Designing a minibinder against a DinB-like protein

A single lysine stands at one end of a helical surface rich in alanine, threonine and other uncharged residues. This surface, on a DinB-like domain-containing protein from an Actinomycetes bacterium, is the site for a 93-residue minibinder. None of these binders has been made or tested, and both the structures and the effects on binding are predictions.

Target sequence: MTTPPAVLLAELIMSIDRMIRTAESATPIPGEWAPQVVLGHISQVDEQVWIPRIEQMCQAQTDGQSPPEFTWWEPDATKTQAKFQAQPLQDVAAIAMATRTTLVTAIKDLSAEQWNATAKHETFGKIDVSALIIQILTHDEDHRASLV

Starting binder: PRRRRRSRDADAEFEELRRELISTLEQVLDDARRDPDGDPELISELESAIDQIENASSSAEMRIAFRAAILALVLAMLRAQFEEFAREHLLPN

This is the structural model for those sequences.
């Protein structure tokens, strides 16, 4: 038996909450992104990577097309830093939670058939919606751990 | 003229935060209203939070209202999980 969808969706919210709590107590590390830049990055990835990937997987299934193929995505680190560096941590945290809530609501709206949508990742092979959620949670935790 | 203004940048960022938080909660509210097993408490909390954010005069007021709405959402999502557990393990017969 797999983890129920409601639990996975709650985990996506709690993951951002853990990141925010960690960021609030983090000591800036020279040469590394400031905590608010890390949170802003997570928000950008939700908006620019995760939401579009879910949409592409579901659309390909609906249209009867081959699953989309995904490659490794990299941020523009300089632009990310410039956007969030000067913003208050708590405001960026609210933005990150808002974006994550949008992601969660989009996944919550998927039909049972859309939950079975798949993609092929150049590194991870065949993935479905649940596997994508695990990637999101793993990416969150990697960044949260970097703040400690 | 394309002159940059510090107070206009701060006001623009404040209003952008307001728009972003309201847009997020409106999406959640629309989803909650479409649910045939709707949760009237969640709907009420979302409506209240949107109203508070619309009328907020500070980022702190917006964040407090938003946090309350997110808590309500998380509790609603987890309630079905607890009810399923109860049906499987605690309910008789």
């Amino acid at each position: 038996m797999t983890t129920p969808p409601a639990v996975l969706l709650a985990e996506l919210i709690m993951s951002i909450d853990r990141m925010i709590r960690t960021a609030e107590s983090a000591t800036p590390i020279p040469g590394e992104w400031a905590p608010q830049v890390v949170l802003g990055h997570i928000s950008q990835v939700d908006e620019q990577v995760w939401i579009p990937r879910i949409e592409q997987m579901c659309q390909a299934q609906t249209d009867g097309q081959s699953p989309p193929e995904f490659t490794w995505w990299e941020p523009d680190a300089t632009k990310t830093q410039a956007k969030f560096q000067a913003q208050p941590l708590q405001d960026v945290a609210a933005i990150a939670m808002a974006t994550r809530t949008t992601l969660v609501t989009a996944i919550k709206d998927l039909s049972a058939e859309q939950w079975n949508a798949t993609a092929k990742h150049e590194t991870f092979g065949k993935i479905d919606v649940s596997a994508l959620i695990i990637q999101i949670l793993t990416h969150d935790e990697d960044h949260r751990a970097s703040l400690v | 003229p394309r002159r940059r203004r510090r107070s206009r940048d701060a006001d623009a960022e404040f209003e952008e935060l307001r728009r972003e938080l309201i847009s997020t909660l409106e999406q959640v509210l629309d989803d909650a209203r479409r649910d045939p097993d709707g949760d009237p408490e969640l709907i009420s909390e979302l409506e209240s939070a949107i109203d508070q954010i619309e009328n907020a005069s500070s980022s702190a007021e917006m964040r407090i209202a938003f946090r309350a709405a997110i808590l309500a959402l998380v509790l609603a999502m987890l309630r079905a999980q607890f009810e399923e557990f109860a049906r499987e393990h605690l309910l008789p017969n």

The binder meets the site with its first and third helices. Each round makes one or more swaps in the current lead, the best design so far, and is judged against it.

Round 1 engineers R63->Q into the starting design, which is predicted to loosen binding greatly. R63, on the third helix, lies against target Q90 and A94 and forms a salt bridge with D91. Glutamine is shorter and neutral, so it cannot keep that charge pair, and the variant has no reliable placement on the target.

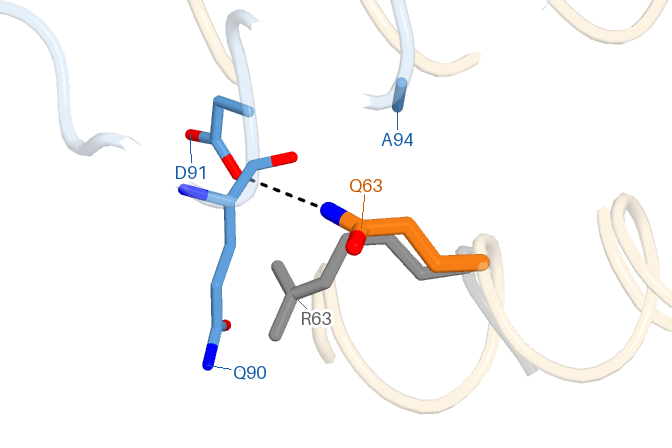
R63->Q near target Q90, D91 and A94, with the old side chain gray, the new one orange and target residues blue. These views use one predicted model apiece and draw its polar contacts as dashes; the text counts only contacts that most of the models share.

If the binder takes on S59->H and L78->F in round 2, its engagement will likely be severely impaired. Toward opposite ends of the third helix, S59 grazes target D91 and L78 rests on target A10. Both replacements bring rings that may crowd the interface, but the model settles on no clear pose, and neither can be singled out.

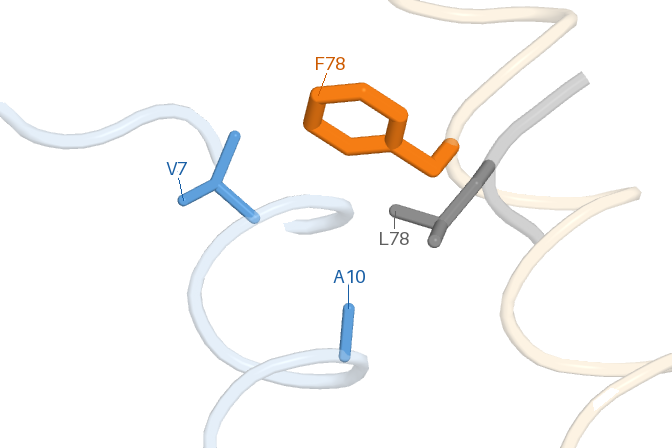
L78->F beside target V7 and A10.

Round 3 tries L17->F, and relative to the current lead this is predicted to be a far poorer binder. L17, on the first helix, only brushes target D91, A94 and I95. Light contact need not mean spare room for a rigid ring, and no dependable complex emerges.

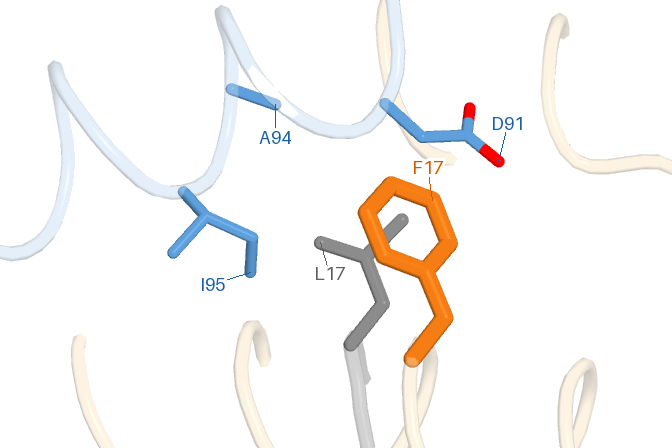
L17->F beside target D91, A94 and I95.

In round 4, L17->V with F66->M makes for a much worse binder in the prediction. Valine shortens position 17, while flexible methionine replaces the third-helix ring that covers target M97 and A98. Either could weaken the packing, and the docking is too uncertain to say which.

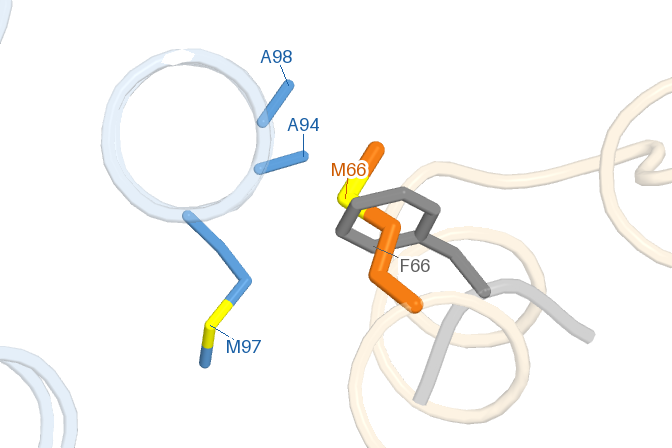
F66->M near target A94, M97 and A98.

Engineered into the current lead in round 5, V28->Y is expected to loosen binding sharply. V28, on the first helix, just reaches target T101 and T105. Tyrosine may be too large for this gap between helices, though there is no trustworthy pose to confirm it.

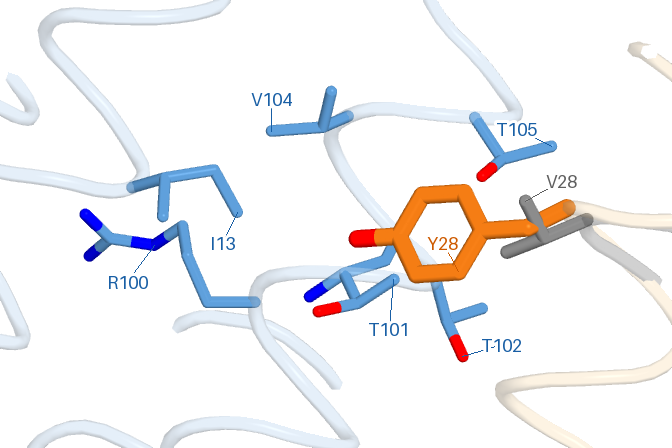
V28->Y laid onto the earlier design's pose, near target T101, T102, V104 and T105.

With T24->W and I70->L in round 6, engagement will likely be badly impaired. Binder T24 sits on target A98 and T101, and binder I70 on target M97 and T101, so both helices change at the center of the site. Tryptophan's bulk is a plausible culprit, but the swaps are not separated and the binding mode is unresolved.

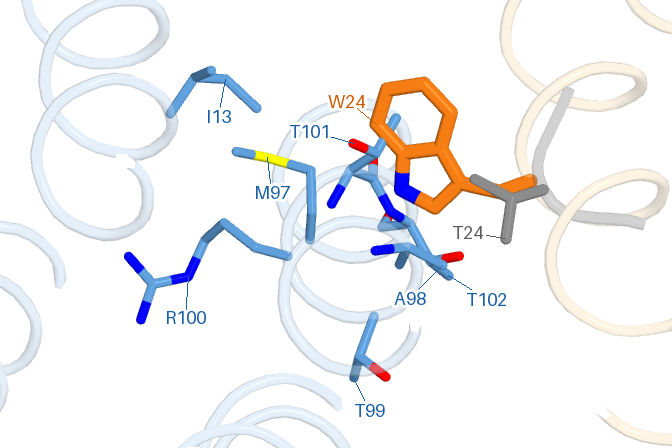
T24->W laid onto the earlier design's pose, near target M97, A98, T101 and T102.

Round 7 pairs R63->D with F66->L, giving a far poorer predicted binder than the current lead. Aspartate puts a negative charge where arginine pairs with target D91, and leucine offers less surface to target M97 and A98. Repulsion and thinner packing could both contribute, and no convincing complex forms in the model.

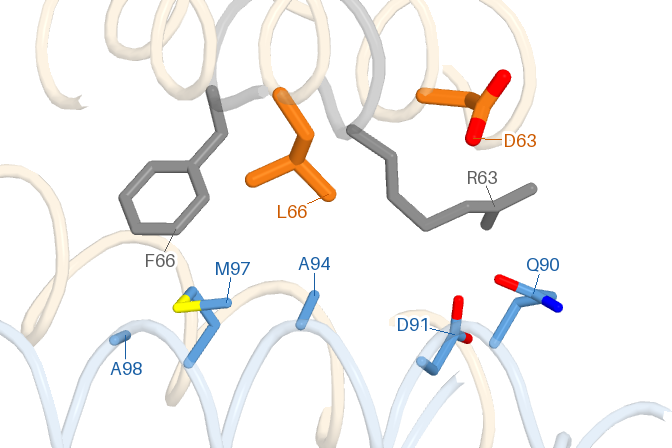
R63->D and F66->L laid onto the earlier design's pose, near target Q90, D91, A94, M97 and A98.

Round 8 combines T24->V, D31->F and M77->F, which make for a much worse binder as modelled. Valine removes a hydroxyl beside target A98 and T101. One phenylalanine gives up the first helix's salt bridge to the site's lysine, K108, and the other stiffens the side chain lying on target L9 and A10. The variant cannot be placed with confidence, so the cause stays open.

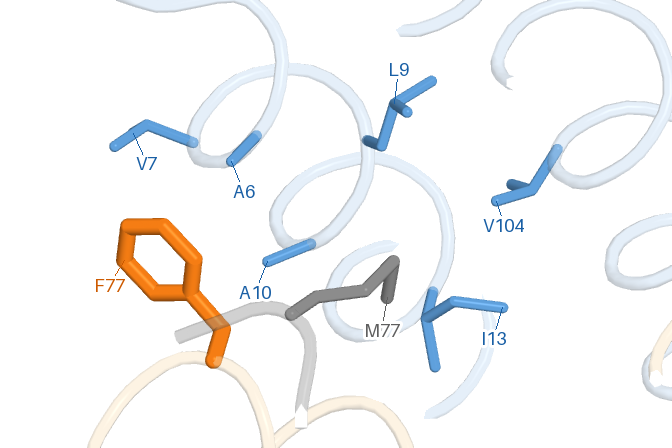
M77->F laid onto the earlier design's pose, near target A6, L9, A10 and I13.

Round 9 introduces L17->A, which is computed to loosen binding greatly. Alanine makes no lasting contact and the binder shifts. Its R63 leaves target Q90 for I20 and E24, its D31 stops packing on target T105, and its R34 loses a salt bridge to target D109. Since larger and smaller replacements have both fared badly, leucine may help seat the binder despite its light touch.

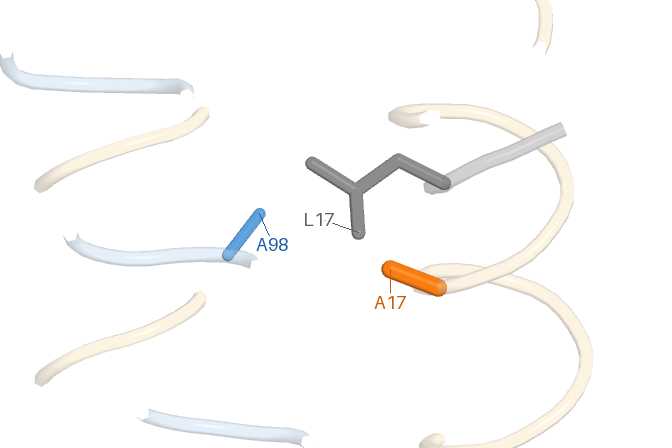
L17->A near target A98, with the old binder laid onto the new pose.

If the binder takes on Q27->M in round 10, its engagement will likely be enhanced. Glutamine, on the first helix, hardly reaches target T102 and T105, whereas methionine packs against both. A flexible nonpolar chain probably suits the threonine methyl groups better than an amide does. Although the salt bridge from binder R34 to target D109 disappears, this design becomes the current lead.

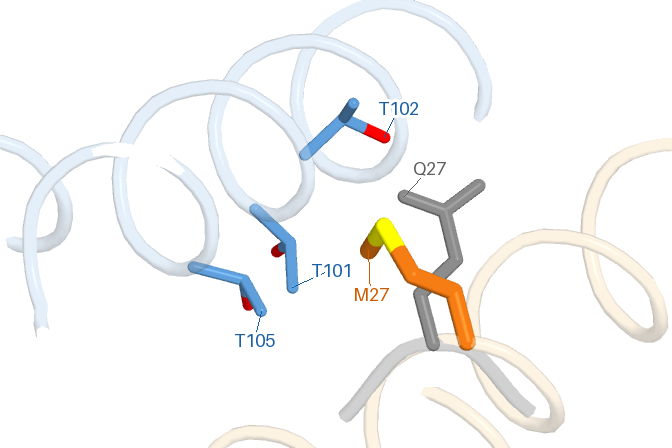
Q27->M beside target T101, T102 and T105.

Relative to that lead, round 11's Q81->V is predicted to give a poorer binder. In the lead, Q81, late in the third helix, touches target P4 and A6 and hydrogen bonds to the backbone of A6 and V7. Valine packs on A6 and V7 but cannot make those bonds. Exposed backbone near the start of a target helix probably prefers a polar neighbor.

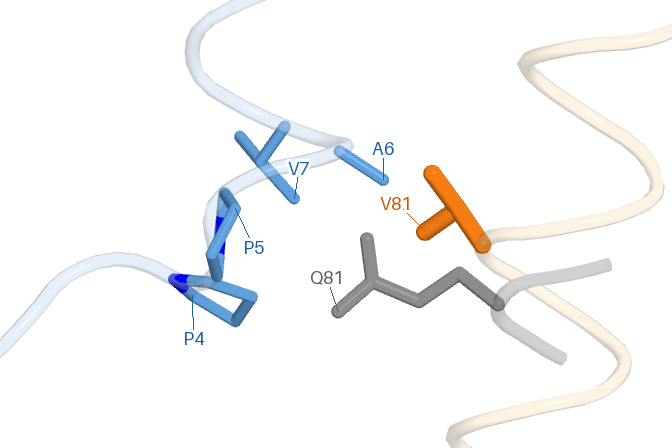
Q81->V beside target P4, P5, A6 and V7.

In round 12, E26->Q with F66->L makes for a worse binder in the prediction. Position 26, on the first helix, has no steady contact in either form, and leucine still covers target M97 and A98. Further off, binder R63 trades its salt bridge with target D91 for one with E24, and binder D31 comes away from target T105. The smaller side chain at 66 may change the seating, though it is never tested alone.

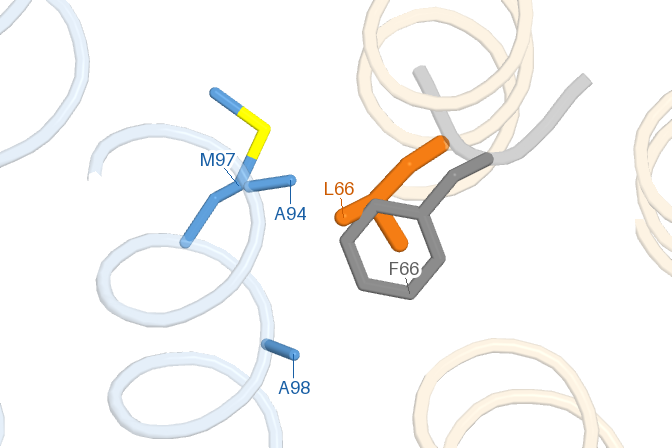
F66->L beside target A94, M97 and A98.

Engineered into the current lead in round 13, Q81->I is predicted to loosen binding greatly. Like valine, isoleucine packs on target A6 and V7 and forfeits the backbone hydrogen bonds, which again suggests a polar position. The contacts do not explain why it fares worse than valine.

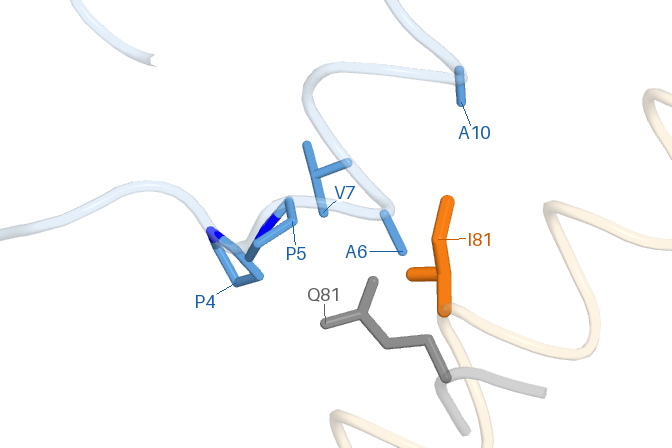
Q81->I beside target P4, A6, V7 and A10.

With L73->F and Q81->D in round 14, engagement will likely be enhanced. L73, on the third helix, only skims target T101, but phenylalanine spreads across T101, V104 and K108, whose long stem offers nonpolar surface. Aspartate keeps both packing and a backbone hydrogen bond at target A6. Broader coverage with a polar edge could explain the gain, though the credit cannot be divided. Both swaps enter the current lead.

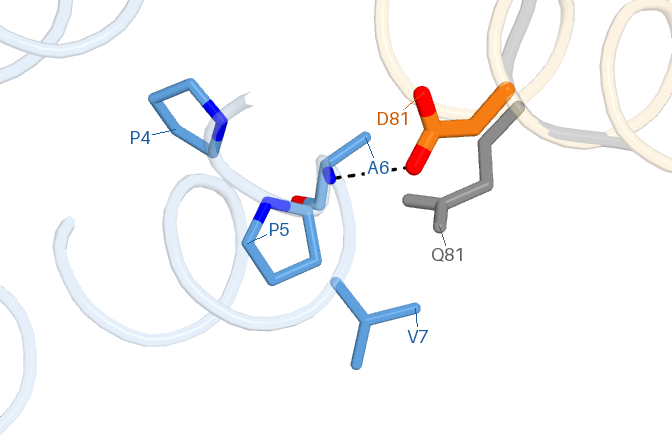
Q81->D beside target P4, P5, A6 and V7.

Round 15 brings I70->Y and M77->I, and the result is a poorer predicted binder than the current lead. Tyrosine stays on target M97 and hydrogen bonds to D17, but gives up T101. Isoleucine at 77 keeps target V104 and K108 while exchanging L9 for I13. Binder F73 also loses target K108, and binder D81 its backbone bond, so the new hydrogen bond may come at the cost of the surrounding fit.

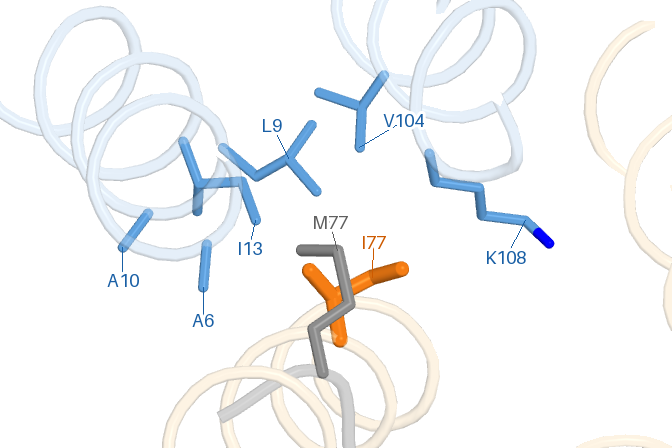
M77->I among target L9, I13, V104 and K108.

In round 16, D35->E, R63->Y and M77->I together make for a better binder as modelled. D35, in the loop after the first helix, has no steady partner, while the longer glutamate reaches target K108 in a salt bridge. Tyrosine at 63 gives up the charge pair with target D91 and packs on I20 and A94, and binder S59 now hydrogen bonds to D91. Isoleucine at 77 lies on target A6, L9 and K108. Elsewhere, binder M27 gains target T101 and binder I70 gains target I13, while D81 loses its backbone bond.

No one swap can claim the gain, and all three pass into the current lead. Evidently position 63 can do without a positive charge in this setting, and I77 can belong to a successful design despite round 15.

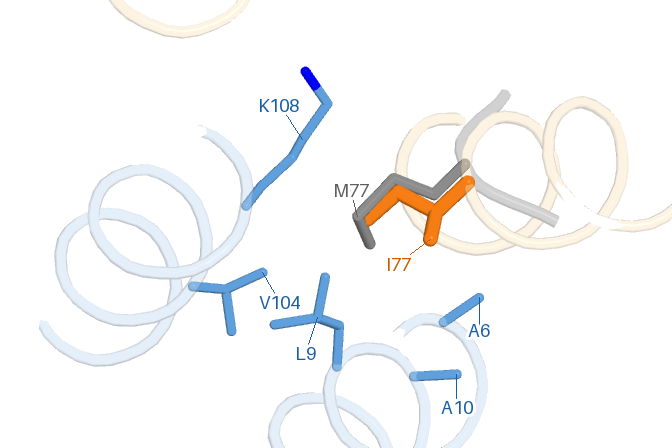
M77->I among target A6, L9, V104 and K108.

Engineered into the current lead in round 17, D81->N is expected to leave binding about the same. Asparagine touches target A6 as aspartate does, although binder L78 slips off that alanine. The negative charge therefore seems dispensable when size and polarity are kept. The lead retains D81.

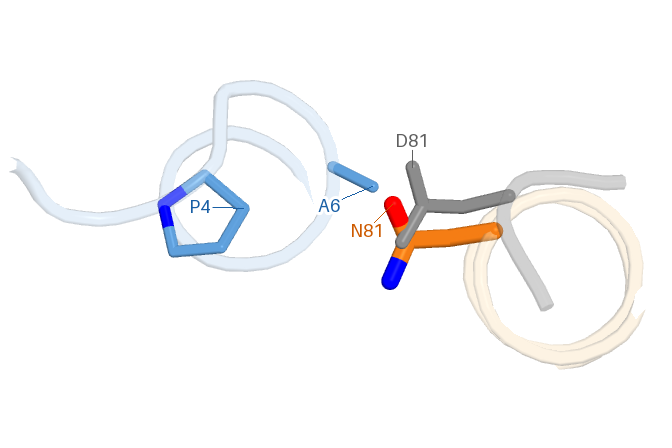
D81->N beside target P4 and A6.

If the binder takes on V28->T and Y63->L in round 18, its engagement will likely be impaired. Threonine turns a glancing contact into a hydrogen bond with target T105, while leucine packs on target A93 and A94 and no longer reaches I20. Binder M27, L71 and I77 lose target T101, M14 and K108, respectively. The lost packing may outweigh the new bond, but neither swap is tested alone.

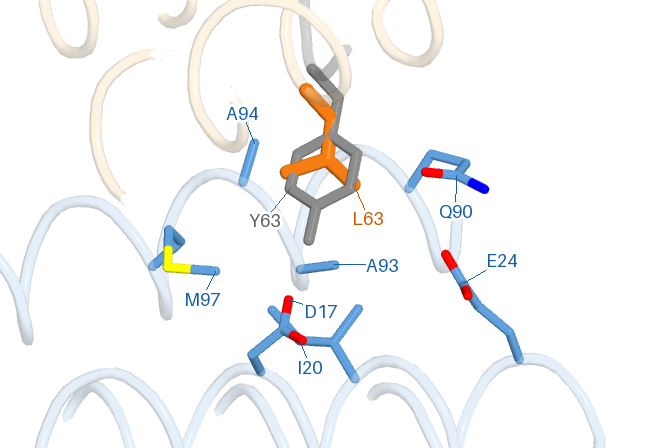
Y63->L near target I20, A93, A94 and M97.

The best design overall is the one from round 16, carrying Q27->M, D35->E, R63->Y, L73->F, M77->I and Q81->D. Its interface is modelled with confidence, and it is predicted to bind far better than the start.

Final binder: PRRRRRSRDADAEFEELRRELISTLEMVLDDARREPDGDPELISELESAIDQIENASSSAEMYIAFRAAILAFVLAILRADFEEFAREHLLPN

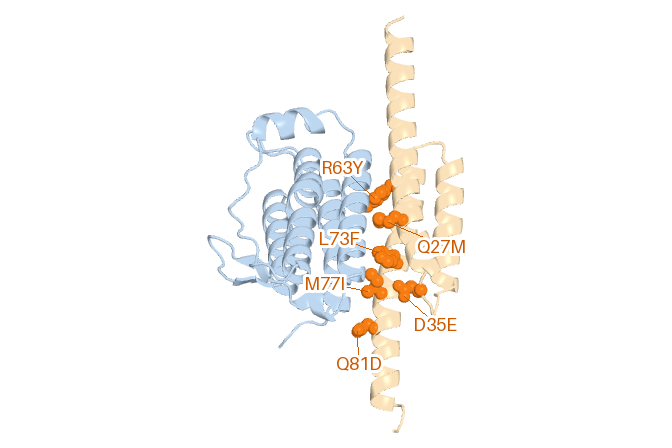
The final complex, with the target pale blue, the binder pale orange and the side chains that differ from the start as orange spheres.

For this target, the predictions favor broad nonpolar packing with polar residues at the margins. On the binder's first helix, L17, L21 and T24 follow target D91, A94 and A98, and a flexible M27 covers target T101, T102 and T105. On the third, the favored design has rings at 63, 66 and 73, over target I20 and A94, M97 and A98, and V104 and K108. Its aliphatic I70, L71, V74, I77 and L78 cover the target helix running from A6 to M14. Around this core, acidic binder residues at 31 and 35 pair with target K108, binder R67 pairs with target D17, and binder S59 hydrogen bonds to target D91. Position 81 does well with a small polar side chain, charged or neutral.

The predictions argue against replacing L17, putting tyrosine at 28, using glutamine at 63, or placing valine or isoleucine at 81. Tryptophan at 24, tyrosine at 70 and non-aromatic residues at 66 also appear only in poorer designs, though always alongside other swaps. An extra hydrogen bond is not favored when established packing is lost with it.